# Tuning a minibinder against cytidine diphosphoramidate kinase

The target was cytidine diphosphoramidate kinase from Bacillota, possibly a single domain of it.

Target sequence: MKKGTVYFFTGLSGAGKTTIGGELYRRMKSRRNDVVLLDGDQLRRLSFHKKSGYTTEERRRGAYYNFEMCKMLADQGIDVVLCSISMYNDCRAWAREHIEDYREIYVKASRETLYRRDQKGLYTSGTKNVVGVDILCEEPEHPDVVIENDGQEPPEKIVDRLEEIFGLCGGGTA

Starting binder: SEEQLEKNKKGLEEIIRNIQEVLENAPVSKAAAKRLKKLLKKYRKALKKGLPDEKLMSRAINAEFFASQYIRDAQQ

Predicted starting complex, target first:
């Protein structure tokens, strides 16, 4: 049995992962019914009585839950578009090891872009030399695709490129 | 709802600690330090009033990530 592909769109809030992932989903769905969209915010709402909190451990556990759901669906031949922050190295390593066909798409936006869109934040770059500190900083190091989403390109063009990369263009394939 | 708000407070407390550690232990520029201190004041106020909604939590997670870049950049 052919297993489904998981297309994991990751990035910070406001980076555009849901817009781009949603457009890919809509295109795939227009061609076949065995495709689902999983949004991290929607998934958090499904457990209304046991809604997760925002500690590091709770966020990490939620990420594992989402990837386990992706695996369950993909093992049944369903393609999955997952749009979630889920920026934890161990969670992504688990997904890459246990999901047969896993595609990681990092939707990246600069601090300036994120500030302009919905965040008032940090325009200032850092400097060198820090004493070792346990800080949560798990930006994807080996994504399959990086999208620089700073407003130069409409989502439709970005998804055109993704479909080419993943071989999803329906009419062009022999 | 009260249970969810308590979970949000606990998460925000952790985020505040993480940002404070960056301020104390990383070579943060004067401008970045000023901004992070303003954010911490805002987040501490939200804790005190019991008002950390989902939008504030989302913004706080972004701020935490960008603060942590000072550690990552310095290690390179």

All structures and binding effects here were computed, so they are plausible predictions rather than measurements.

## Helix 1 and the binder's loop

Round 1 placed K10A in the starting design, the first reference, and shifted predicted binding unfavorably. On helix 1, K10 had rested against target T55. Alanine probably could not reach that far, though the variant had no reliable pose to confirm it.

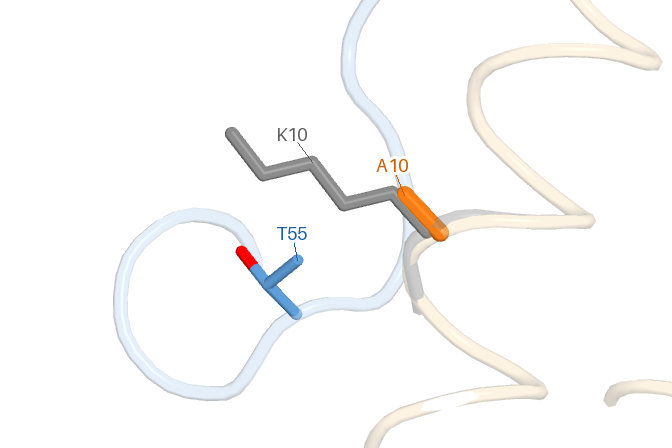
K10A near target T55, with the old side chain gray, the new one orange and the target blue. Here and below, any dashes link polar atoms that lie close in one sampled model; only those that persist from model to model count as bonds in the text.

In round 2, the S29G and Y70W variant's predicted affinity was lower than the reference's. Neither S29, in a binder loop, nor Y70, on helix 3, had touched the target consistently. The variant's placement was uncertain, and the contacts left the loss unexplained.

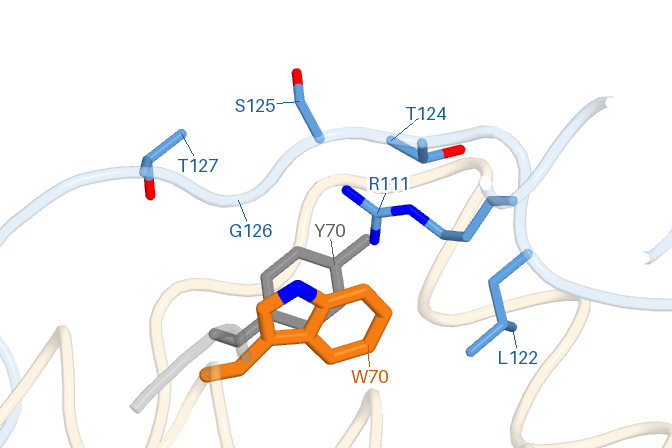
Y70W, laid onto the earlier pose, near target R111, L122 and T124.

## Helix 3 beside target L12 and R59

Round 3 combined R35M, I61L and N62D, which were detrimental to modelled binding. R35, on helix 2, had no lasting partner, but I61 had leaned on target Y54 and R59, while N62 met target L12 and hydrogen-bonded to the S13 backbone. Disturbing these helix 3 contacts was a plausible cause, although no dependable pose emerged.

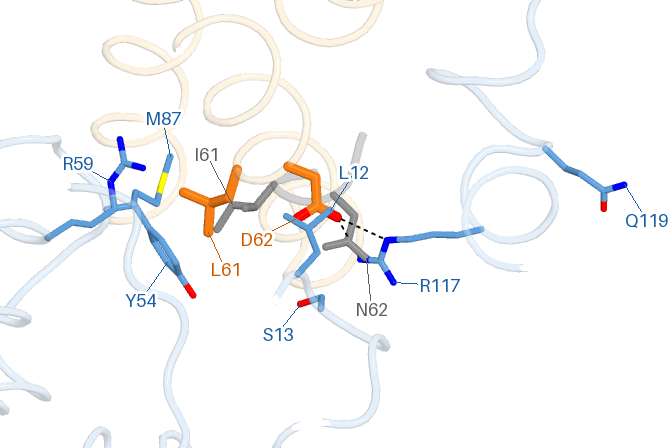
N62D and I61L among target L12, S13, Y54 and R59.

In round 4, A26W and E64Q shifted predicted binding unfavorably. Loop residue A26 had only grazed target V130, whereas E64 formed a salt bridge with target R59, which neutral glutamine cannot make. With the new pose uncertain, either lost charge or added bulk could have been responsible.

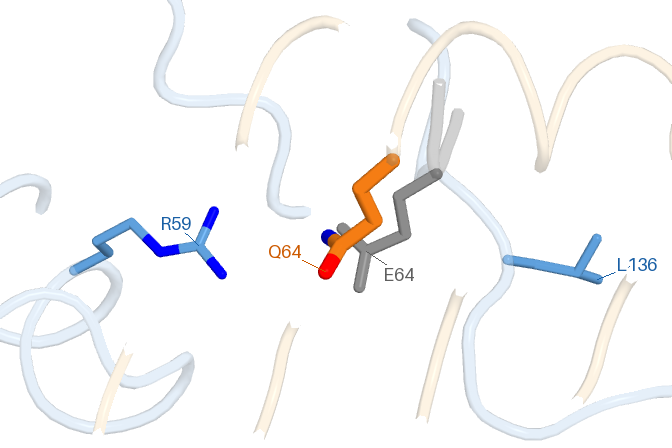
E64Q beside target R59 and L136.

In round 5, the variant with N18H, F65H and S68Q had higher predicted affinity and became the reference. The binder shifted, and H18 on helix 1 and Q68 on helix 3 both settled against target L136. Previously, N18 had grazed target I135, and S68 had touched I135 and C137. H65 kept phenylalanine's contact with target L12 but exchanged M87 and E139 for I85 and C137. Holding L136 from both helices may have helped, though no substitution was isolated.

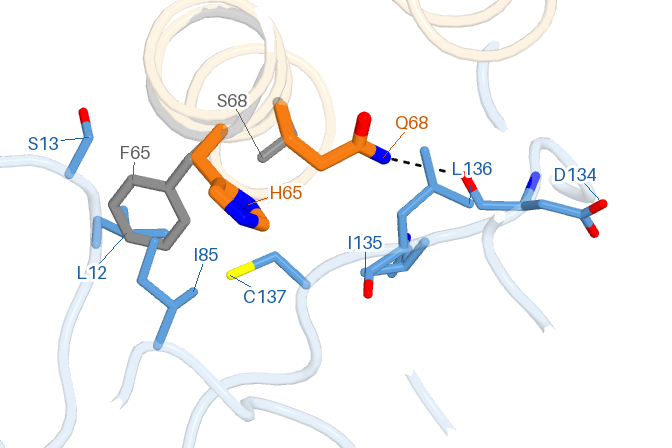
F65H and S68Q near target L12, I85, L136 and C137, with the old binder laid onto the new pose.

## The target loops around K51 and L136

Round 6 introduced K7R and R72I, which benefited modelled binding and were carried forward. On helix 1, R7 moved lysine's backbone hydrogen bond from target K51 to K50 and lay against K51 and G53. On helix 3, I72 gave up a salt bridge with target E139 and made only glancing contacts. The pose shifted, bringing binder H18 and E21 against target D134, so the gain may have been indirect.

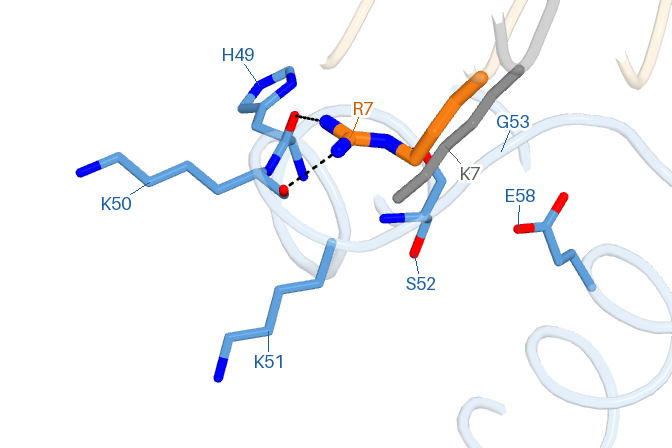
K7R beside target K50, K51 and G53.

In round 7, H65K and Q75L shifted predicted binding very unfavorably. Q75, late in helix 3, had only brushed the target, but H65 had nestled among target L12, I85 and C137. A flexible, charged lysine may suit that largely nonpolar patch poorly, though the variant could not be placed reliably.

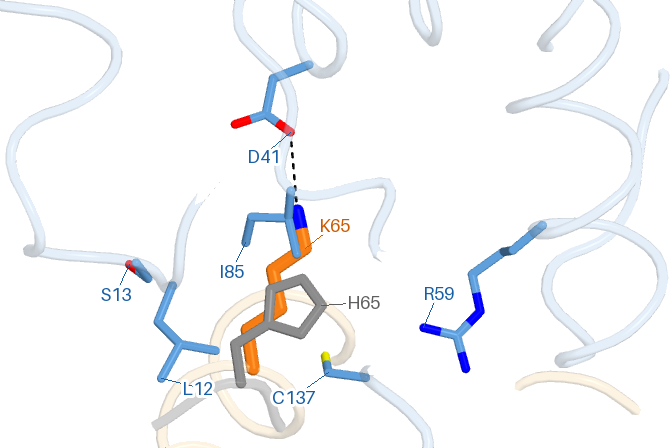
H65K among target L12, I85 and C137.

In round 8, the H18A and Q68R variant's predicted affinity was far lower. H18 had touched target D134 and L136, and Q68 had hydrogen-bonded to the backbone of D134, L136 and C137. Glutamine's amide both donates and accepts hydrogen bonds, whereas arginine's side chain only donates, and alanine offers little surface. Both substitutions could have loosened this loop's hold, but no trustworthy pose showed how.

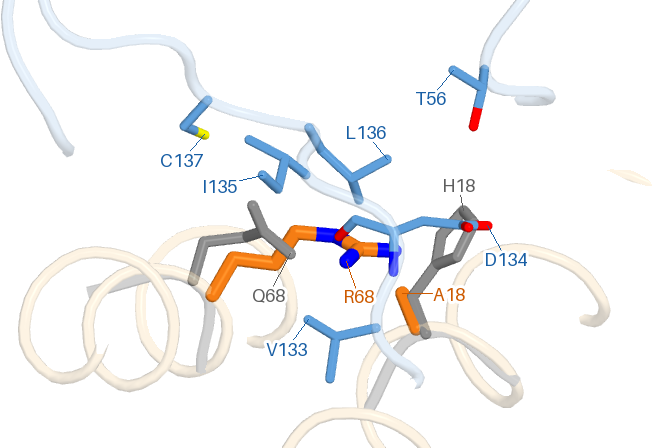
Q68R and H18A, laid onto the earlier pose, near target D134, L136 and C137.

## Contacts around target D118, Y54 and C137

Round 9 brought N8V, S29Y and Q69S, which were strongly detrimental to modelled binding. V8, on helix 1, still touched target Y54. Y29 traded serine's hydrogen bond to target D118 for contact with Y123 and T124, and the shorter S69, on helix 3, nearly lost target L12. The binder moved and its H18 left target D134, suggesting that the new contacts did not repay the old.

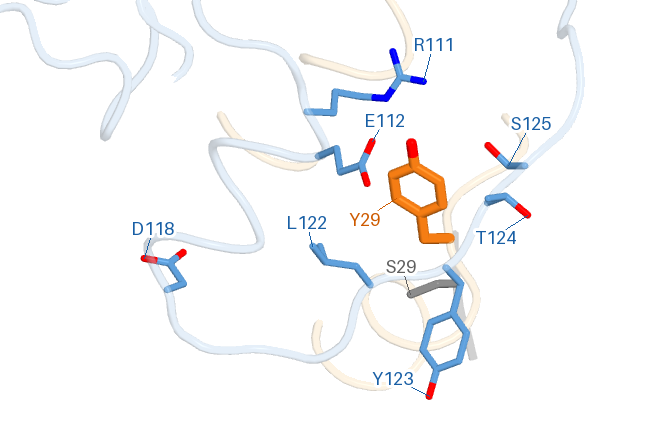
S29Y near target D118, Y123 and T124.

In round 10, E14Q and H65Y shifted predicted binding unfavorably. On helix 1, Q14 preserved glutamate's contact with target T55 and hydrogen bonds to T56. Y65 retained target L12 and C137 but lost I85, while binder N25 let go of target G132. The larger ring may have fitted less well, although losing the charge at position 14 could also have mattered.

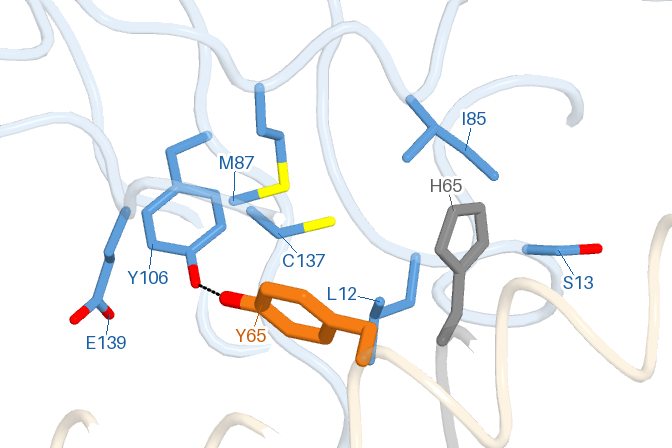
H65Y among target L12, I85 and C137.

In round 11, the V22A and M57L variant's predicted affinity was far lower. V22, on helix 1, had skimmed target V133, and alanine lost that touch. On helix 3, L57 met target Y54 as methionine had. These small differences hardly explained the drop, but binder H18 and E21 also lost their contacts with target D134.

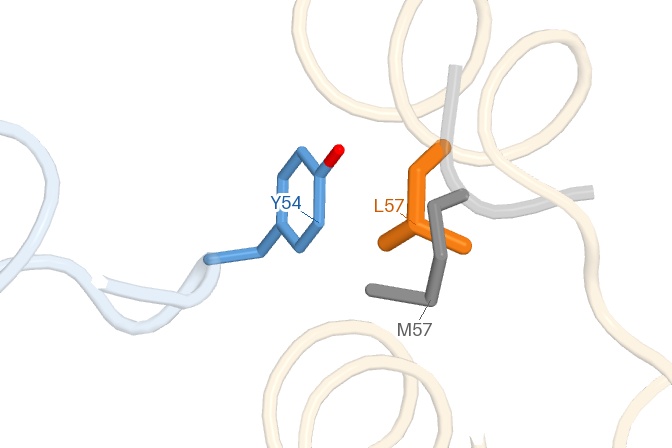
M57L against target Y54.

Round 12 put I61V, Q68S and I72F into helix 3, to the great detriment of modelled binding. V61 kept target Y54 but lost R59, and S68 lost glutamine's hydrogen bonds to the target backbone. In the shifted pose, F72 pressed against target L12, M87, C137 and E139, which isoleucine had merely grazed. That extra packing apparently could not compensate.

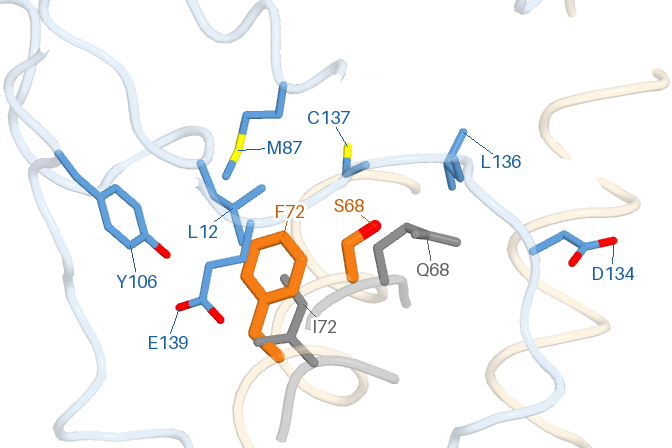
I72F and Q68S near target L12, M87, L136, C137 and E139.

## Side chains facing target D134, R111 and D118

In round 13, H18I and D73F shifted predicted binding unfavorably. I18 kept target L136 but lost D134, perhaps because isoleucine lacks histidine's polar edge. On helix 3, D73 had touched target Y123, whereas F73 lay against R111 and L114, its backbone hydrogen-bonding to R111. Binder N25 again lost target G132.

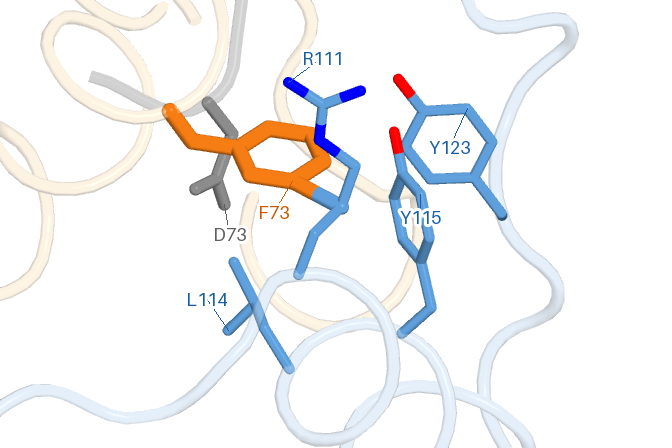
D73F near target R111, L114 and Y123.

In round 14, the E21K and I61V variant had higher predicted affinity and became the reference. On helix 1, E21 had hydrogen-bonded to the backbone of target D134 but put two negative charges close together. K21 formed a salt bridge with D134 instead and still touched V133. V61 retained both target Y54 and R59 this time. Charge reversal was the likelier explanation, though it was not tested alone.

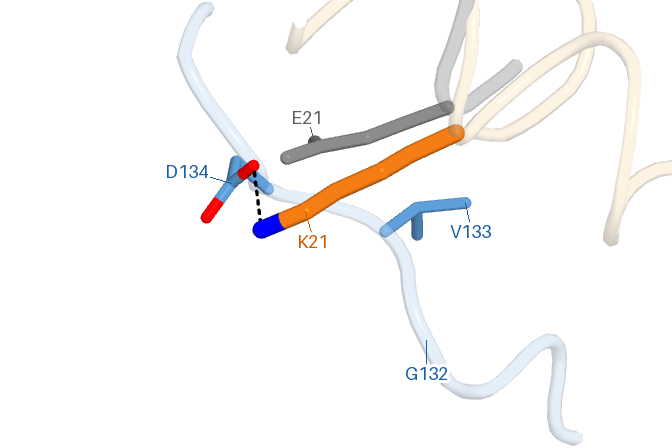
E21K beside target G132, V133 and D134.

Round 15 made the single substitution D73N, which benefited modelled binding and was kept. In the reference, D73 had formed a salt bridge with target R111, while neutral N73 only brushed L114 and G126. Binder Y70 gained packing against target D118, but other contacts disappeared, so the improvement had no clear structural explanation.

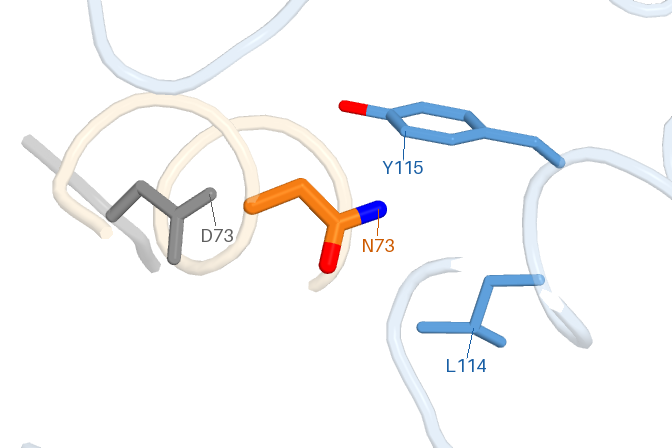
D73N near target L114 and Y115, with the old binder laid onto the new pose.

In round 16, Y70W left predicted binding about where it was, and the reference stood. Y70 had rested on target D118 and hydrogen-bonded to it, whereas W70 found no consistent partner. New contacts from binder V28 and A33 to target Y123 may have offset that loss.

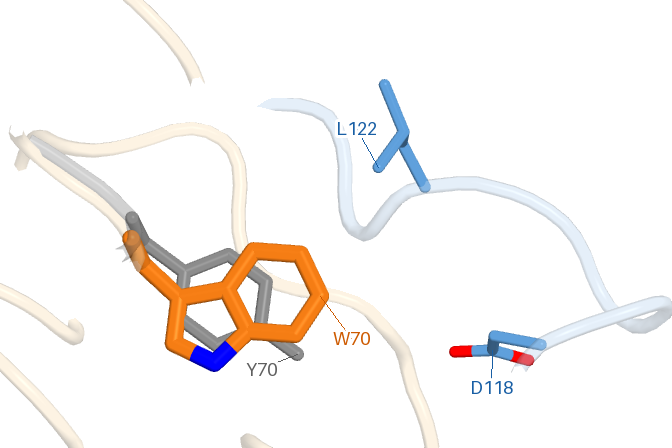
Y70W near target D118 and L122.

## What the target wants from a binder

The best design came from round 15 and was predicted to bind far better than the start. It carried K7R, N18H, E21K, I61V, F65H, S68Q, R72I and D73N.

Final binder: SEEQLERNKKGLEEIIRHIQKVLENAPVSKAAAKRLKKLLKKYRKALKKGLPDEKLMSRAVNAEHFAQQYIINAQQ

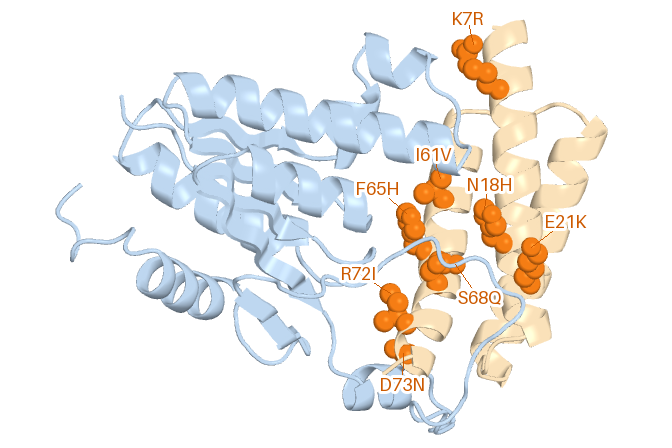
The final complex, with the target pale blue, the binder pale orange and the substituted side chains as orange spheres.

The predictions favored holding the target loop from G132 to C137 with both helices 1 and 3. That meant glutamine at binder position 68 for backbone hydrogen bonds, histidine at 18 against target D134 and L136, a positive charge at 21 facing D134, and asparagine at 25 beside G132. At position 65, they favored histidine's compact ring against target L12, I85 and C137.

Elsewhere, the preferred design surrounded target Y54 with binder N8 and E54 and the nonpolar M57 and V61. It paired acidic E64 with target R59, and offered hydrogen bonds from R7 to target K51, E14 to target T56, N62 to target S13, and S29 to target D118. At position 73, neutral asparagine was favored over aspartate, even at the cost of a salt bridge.

The predictions disfavored trimming binder K10 to alanine, along with variants that replaced H18 or Q68, put lysine or tyrosine at 65, neutralized E64, changed S29, or combined V22A with M57L. Except for K10A, those substitutions came in groups, so the warnings apply most firmly to the combinations.